# Editing a minibinder against a four helix bundle protein

How can a small protein cover an oily helical surface while also accommodating the charges around it? That is the problem at this site on a four helix bundle protein from the Bacteroidota/Chlorobiota group, where aliphatic and aromatic side chains lie beside lysine and arginine.

Target sequence: MYGLTSQIKRAALSIPSNIAEGAGRQSRAEFIRFLYIALGSASELETQLELAYRLGFMEELHAFQIKMSYIKSMLSGLIKSLKS

Starting binder, 93 residues: SEKLRRVRRIARRLRRLRRELFENADDPEKERRILRKIIRVVRRLGRALMKVDDDDDVSDDDKREALRIVRKGLRNLVEDLLALAFGLPSPND

Co-folded model of the target and the binder:
Amino acid sequence: MYGLTSQIKRAALSIPSNIAEGAGRQSRAEFIRFLYIALGSASELETQLELAYRLGFMEELHAFQIKMSYIKSMLSGLIKSLKS
Amino acid sequence: SEKLRRVRRIARRLRRLRRELFENADDPEKERRILRKIIRVVRRLGRALMKVDDDDDVSDDDKREALRIVRKGLRNLVEDLLALAFGLPSPND
């Protein structure tokens, strides 16, 4: 549990951190690149939350899955908007 | 520029929707409606940024400012959604 909790925190913090990392680059292409990395971090977080649930460290998964689905949808939708 | 002002307007709408999201976190139906609005507004924000970025008459400073606004709005939104998922207060009040 201790190591999994640390991994969950790292993955959760990685999503907004990757969105911010493009600030120094100031380009749409680099923003898109970091959005893809953030999307990967969101998928990683989903996997770790599912594992935590299966191992009995969490009692509820469904509410997290709903929120993660919306995060992934808005990241994907924004990426598509920027590539059109 | 007019295109930068549009980015600012859409970003302000996103901030209002984020506040509404936490105000209605106890009502799953309202929460879902607000989240769907947020998805649409984020897509509008991306298209507005693209119009700024693709317009050769918009200064480089305005292009950078538009990108900064979109990055900040998106980061704050994701932080708020994660806080909501974990049952925490908004970090961006």
């Amino acid at each position: 549990m201790y190591g999994l909790t640390s991994q969950i925190k790292r993955a959760a913090l990685s999503i907004p951190s990757n969105i911010a990392e493009g600030a120094g680059r100031q380009s749409r292409a680099e923003f898109i690149r970091f959005l893809y990395i953030a999307l990967g971090s969101a998928s990683e977080l989903e996997t770790q939350l599912e594992l935590a649930y299966r191992l009995g460290f969490m009692e509820e998964l469904h509410a997290f899955q709903i929120k993660m689905s919306y995060i992934k949808s808005m990241l994907s939708g924004l990426i598509k908007s920027l590539k059109s | 520029s007019e295109k930068l002002r549009r980015v600012r307007r859409i970003a302000r709408r996103l901030r209002r929707l984020r506040r509404e999201l936490f105000e209605n976190a106890d009502d799953p139906e309202k929460e879902r409606r607000i989240l769907r609005k947020i998805i649409r507004v984020v897509r509008r924000l991306g298209r507005a940024l693209m119009k700024v970025d693709d317009d050769d008459d918009v200064s480089d400073d305005d292009k950078r400012e538009a990108l900064r606004i979109v990055r900040k709005g998106l980061r704050n939104l994701v932080e708020d959604l994660l806080a909501l998922a974990f049952g925490l207060p908004s970090p961006n009040d």

All structures and outcomes here are computer predictions, not laboratory measurements. Every edit is to the binder, whose second and third helices face the target. Each round starts from, and is compared with, the best design so far.

## Round 1: R32Y and R71V

Binder R32 grazes target Y70, and binder R71 rests on target F31. What happens when both become uncharged?

Result: The modelled interface deteriorates. Y32 packs against target Y70, and V71 meets target I19, A23 and F31. These added contacts may not repay the loss of arginine's reach and charge.

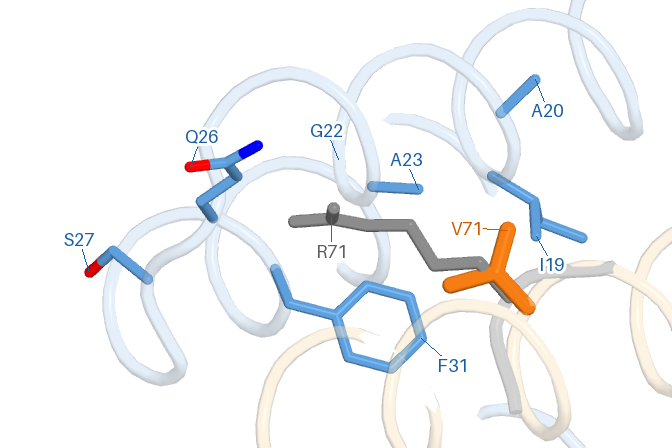
R71->V near target I19, A23 and F31, with the old side chain gray, the new one orange and target residues blue. Here and below, any dashes link polar atoms that lie close in one sampled model; the text goes by what most predictions agree on, which may be fewer bonds.

## Round 2: M50A and L67F

Binder M50 touches target S84, while binder L67 lies against target Q26, S27 and F31. How does shrinking one and enlarging the other fare?

Result: The modelled interface improves, and both edits are kept. A50 makes only glancing contacts, while F67 meets target Q26, R28 and F31. A ring plausibly suits the neighbouring arginine and phenylalanine, though either edit could be responsible.

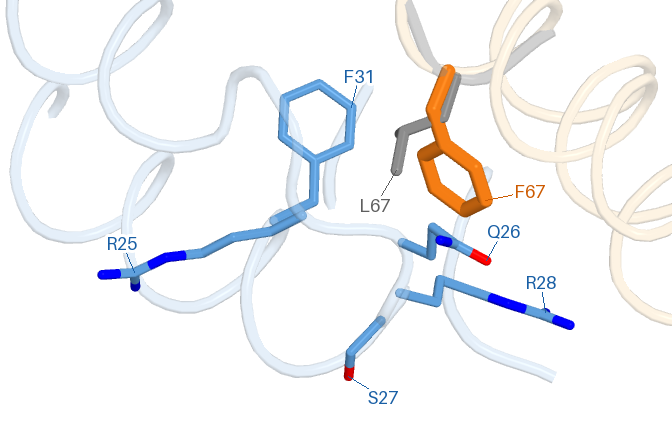
L67->F beside target Q26, R28 and F31.

## Round 3: V42F and F67G

Binder V42 sits on target M74 and L78, and binder F67 on target Q26, R28 and F31. Can the ring move from one position to the other?

Result: The modelled interface deteriorates sharply. F42 has valine's old partners, G67 has none, and binder R43 loses its backbone hydrogen bond to target S81. Glycine probably leaves a gap, and the new ring may crowd helix 2.

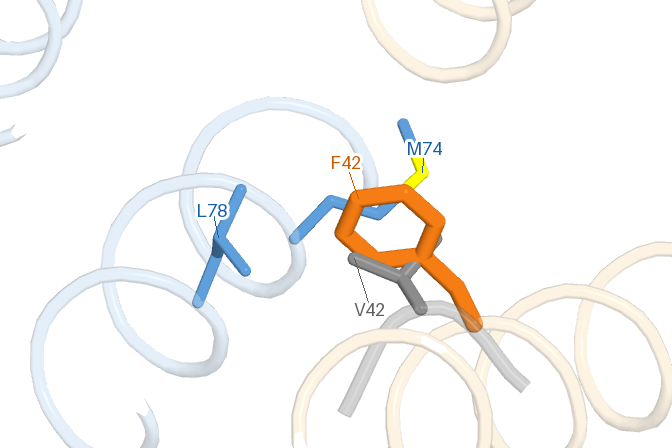
V42->F beside target M74 and L78.

## Round 4: R75K and F86M

In helix 3, R75 contacts target P16 and A20, and F86 contacts target F64. What do lysine and methionine do here?

Result: The modelled interface is essentially unchanged, so neither edit is kept. Both replacements retain the same partners, probably because one preserves positive charge and the other hydrophobicity.

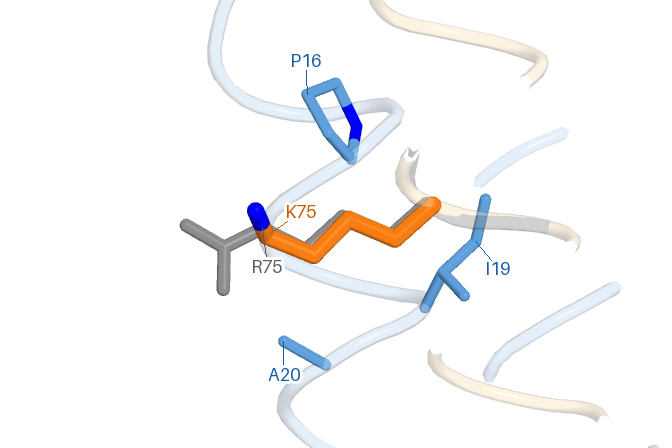
R75->K near target P16 and A20.

## Round 5: E31R and D53N

Binder E31 forms a salt bridge with target K67, and binder D53 with target R28. What follows from replacing both acids?

Result: A large deterioration follows in the modelled interface. R31 has no stable partner, N53 only brushes target R28, and binder F67 slips off target R28 and F31. Losing both bridges while placing a positive charge near lysine is the likely cause.

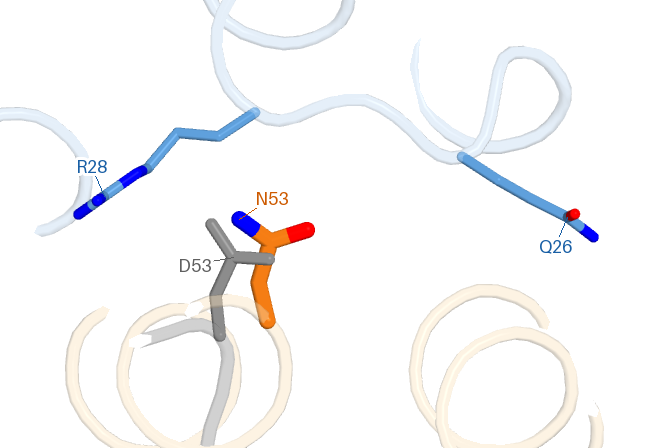
D53->N near target Q26 and R28.

## Round 6: E31K and R36M

Binder E31 pairs with target K67, while binder R36 skims target Y70. How do lysine and methionine compare?

Result: Here the modelled interface deteriorates. M36 still only skims the tyrosine, and K31 makes no lasting target contact. Turning an attraction into a repulsion may explain the outcome.

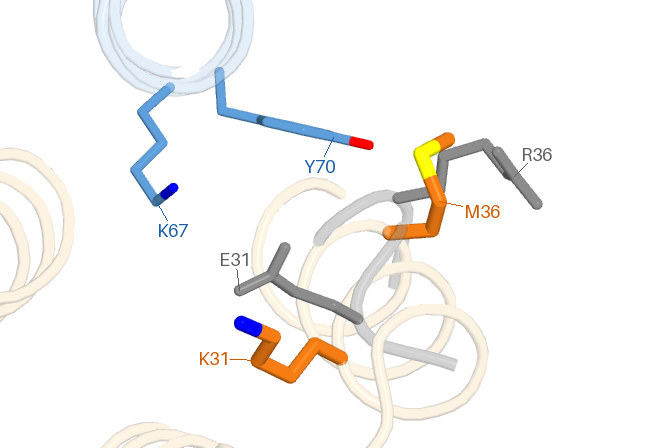
E31->K and R36->M near target K67 and Y70.

## Round 7: R71L and R75N

In the best design so far, binder R71 hydrogen-bonds to the backbone of target G22 and R25 and touches target G22, A23 and F31. Binder R75 covers target P16 and A20. Will shorter, neutral residues serve?

Result: The modelled interface deteriorates greatly. L71 touches target A20 and F31 but cannot make those hydrogen bonds, and N75 retains only target A20. This region seems to favor long, basic side chains.

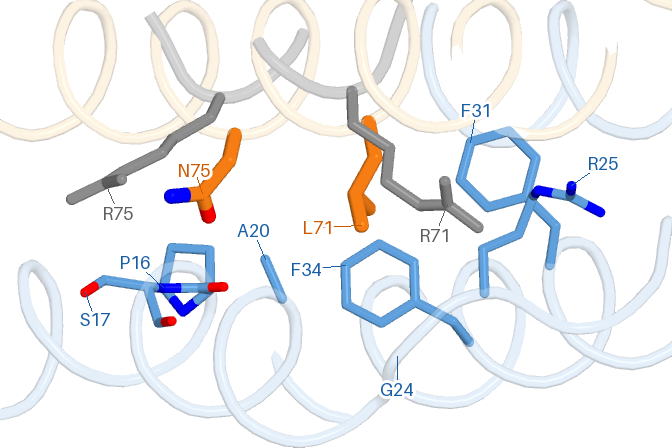
R71->L and R75->N near target P16, A20 and F31.

## Round 8: E31F and D60F

Binder E31 bridges to target K67, whereas binder D60 has no regular target partner. What if both become aromatic?

Result: With this pair, the modelled interface deteriorates. Binder F31 lies against target K67 without a salt bridge, and F60 remains unengaged. The cost could come from the lost charges or from poorly buried rings.

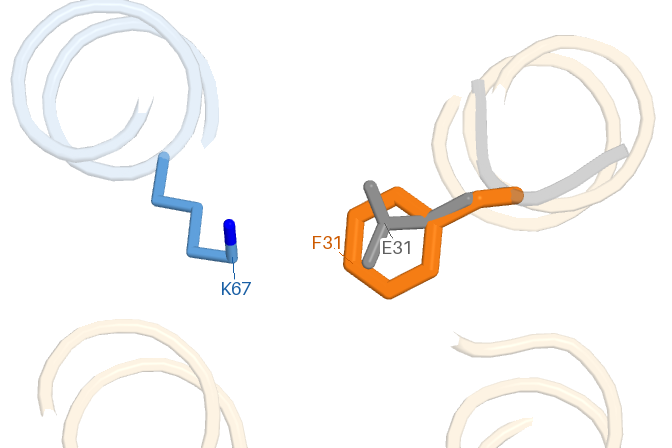
E31->F beside target K67.

## Round 9: R47P and R64L

Binder R47 leans on target S81, and binder R64 on target Q26. What do proline and leucine change?

Result: Overall, the modelled interface holds steady, and the edits are dropped. P47 still touches target S81, L64 meets target R25, and binder R43 loses its hydrogen bond. Proline often disturbs helices, but gains elsewhere, such as binder V78 reaching target I71, may compensate.

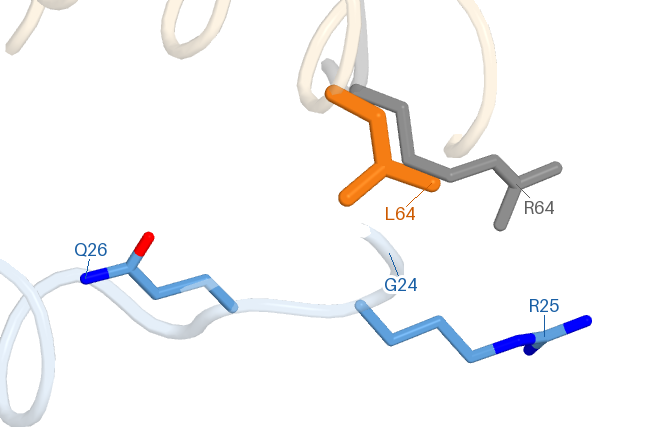
R64->L near target R25 and Q26.

## Round 10: I39A and G46A

Binder I39 rests on target Y70, and binder G46 lies just within reach of target L78, S81 and L82. Does alanine suit these positions?

Result: The modelled interface deteriorates. A39 loses the tyrosine, A46 presses on target L82, and binder R43 and R47 both leave target S81. Alanine may be too short at 39, or may push the helix outward at 46.

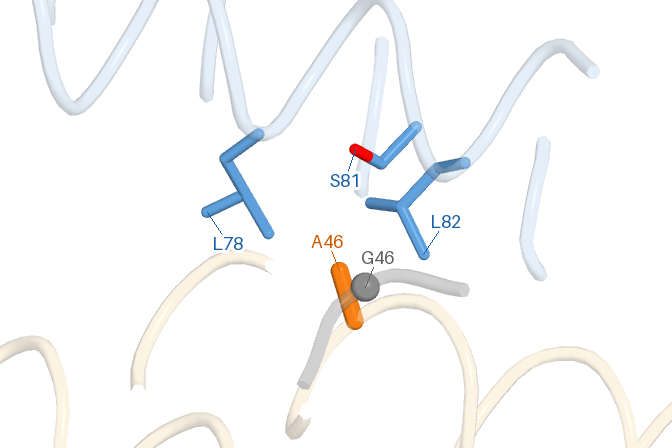
G46->A near target L78, S81 and L82.

## Round 11: D54T and E79D

Binder D54 makes a salt bridge to target R28, and binder E79 packs against target P16. How do threonine and aspartate perform?

Result: These edits cause the modelled interface to deteriorate. Each new residue only grazes its old partner. Threonine lacks the charge for a salt bridge, and aspartate is probably too short to cover the proline.

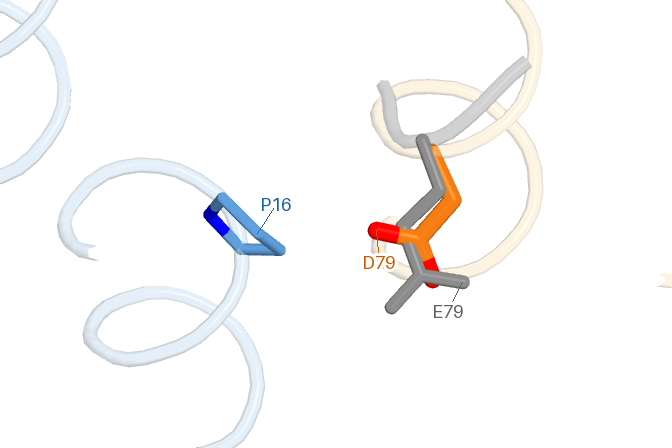
E79->D near target P16.

## Round 12: E31L and R71K

Binder E31 pairs with target K67, while binder R71 contacts target G22, A23, R25 and F31. What is the effect of leucine and lysine?

Result: Little changes in the modelled interface, and neither edit is adopted. L31 hardly reaches target K67, and K71 retains only target F31. Neither the salt bridge nor arginine's backbone hydrogen bonds therefore appear essential. Preserving length and charge at 71 may be enough.

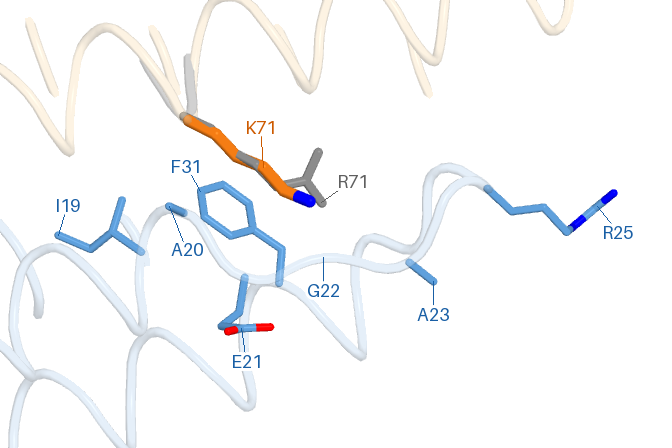
R71->K near target G22, A23, R25 and F31.

## Round 13: R71Y and L77W

Binder R71 spans target F31 and the backbone of target G22 and R25, and binder L77 touches target M74. How do large aromatics fit?

Result: Once the rings are in place, the modelled interface deteriorates. Y71 meets target A20, A23 and F31, while W77 reaches only leucine's old partner. Losing the charge at 71 is a recurring suspect, although tryptophan's bulk may contribute.

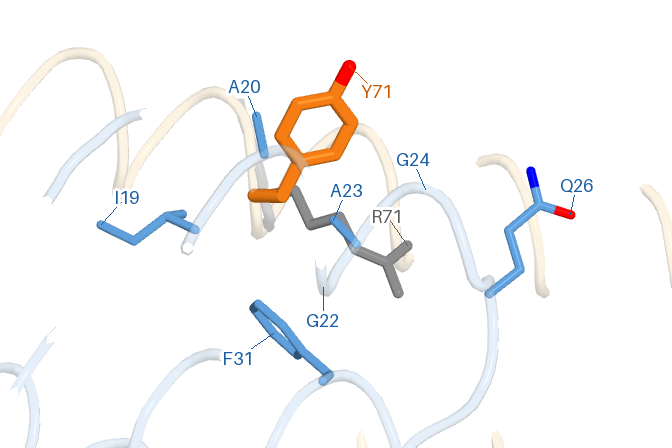
R71->Y near target A20, A23 and F31.

## Round 14: I39V and L81I

Binder I39 contacts target Y70, and binder L81 contacts target I71 and M74. What comes of reshaping these aliphatic side chains?

Result: The modelled interface improves, and both edits carry forward. V39 shifts to target S73, I81 adds target K67, and binder R32 and R36 settle on target I66 and Y70. The new shapes may let both helices sit more snugly.

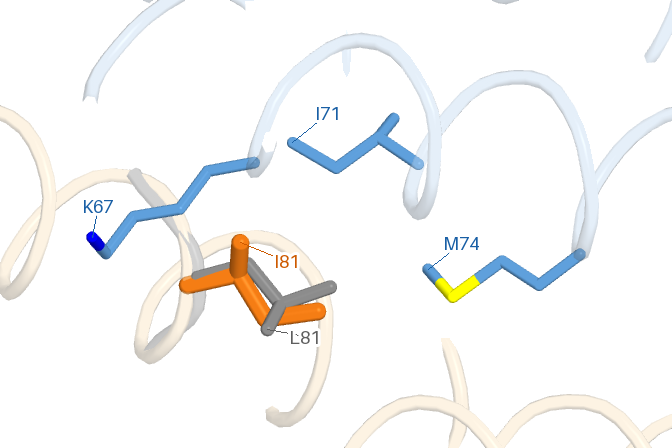
L81->I beside target K67, I71 and M74.

## Round 15: A85I and N92S

Binder A85 sits against target F64 and K67, while N92, in a binder loop, has no consistent target contact. What do isoleucine and serine bring?

Result: Again the modelled interface improves, and the pair is retained. I85 adds target M68 and binder V39 reaches target Y70, although binder F86 leaves target F64. Because S92 stays unengaged, fuller hydrophobic packing at 85 is the likelier explanation, but it is not tested alone.

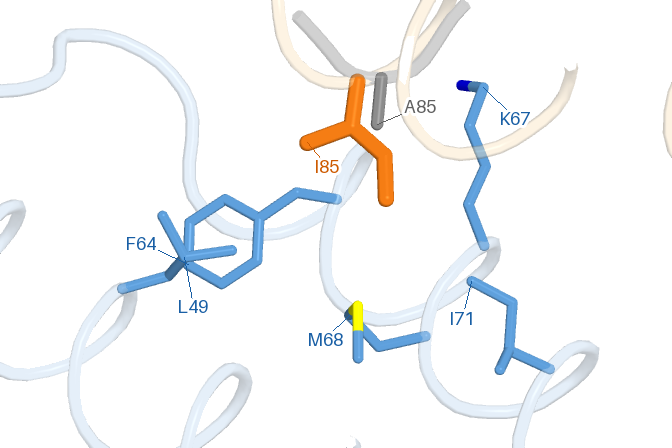
A85->I among target F64, K67 and M68.

## Round 16: I10L and A83G

Neither I10 in binder helix 1 nor A83 in helix 3 steadily touches the target. Does editing them matter?

Result: The modelled interface stays about the same, and the edits are set aside. L10 and G83 also lack target contacts, which probably explains the indifference.

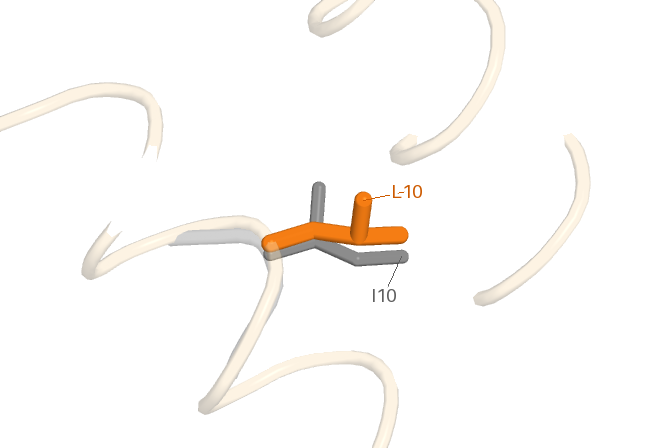
I10->L, with no target residue close enough to be drawn.

## The final design

The best design overall comes from round 15 and carries I39->V, M50->A, L67->F, L81->I, A85->I and N92->S. Its modelled interface is confidently predicted and greatly improved over the start.

Final sequence: SEKLRRVRRIARRLRRLRRELFENADDPEKERRILRKIVRVVRRLGRALAKVDDDDDVSDDDKREAFRIVRKGLRNLVEDILALIFGLPSPSD

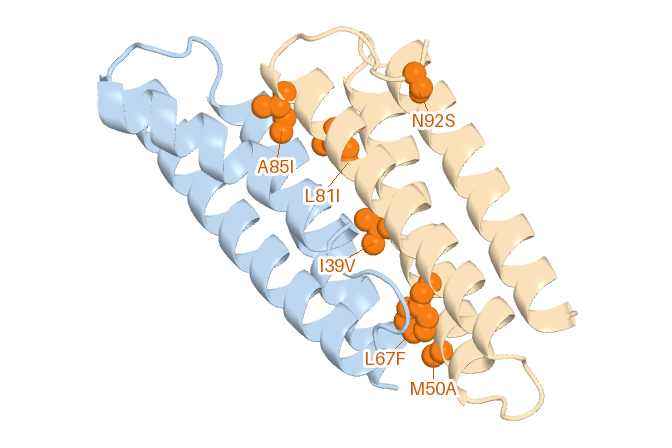
The final complex, with the target pale blue, the binder pale orange and side chains that differ from the start as orange spheres.

## What this target wants from a binder

The predictions favor a mostly aliphatic core. Binder V42, L74, L77 and V78 together cover target I15, I19, M74 and L78, while binder L35 and V39 cover target Y70. Isoleucines at binder 81 and 85 extend this surface over target F64, K67, M68 and I71. Near target R28 and F31, phenylalanine at binder 67 is favored.

Around that core, the predictions favor acids at binder 53 and 54 facing target R28, glutamate at 79 against target P16, and arginine or lysine at 71 and 75. Binder 31 pairs with target K67 as glutamate, but also tolerates leucine.

Since edits come in pairs, individual blame remains uncertain. The modelled outcomes argue against positive or aromatic residues at binder 31, neutral ones at 71, cutting 39 back to alanine or 67 to glycine, and adding bulk at 42, 46 or 77.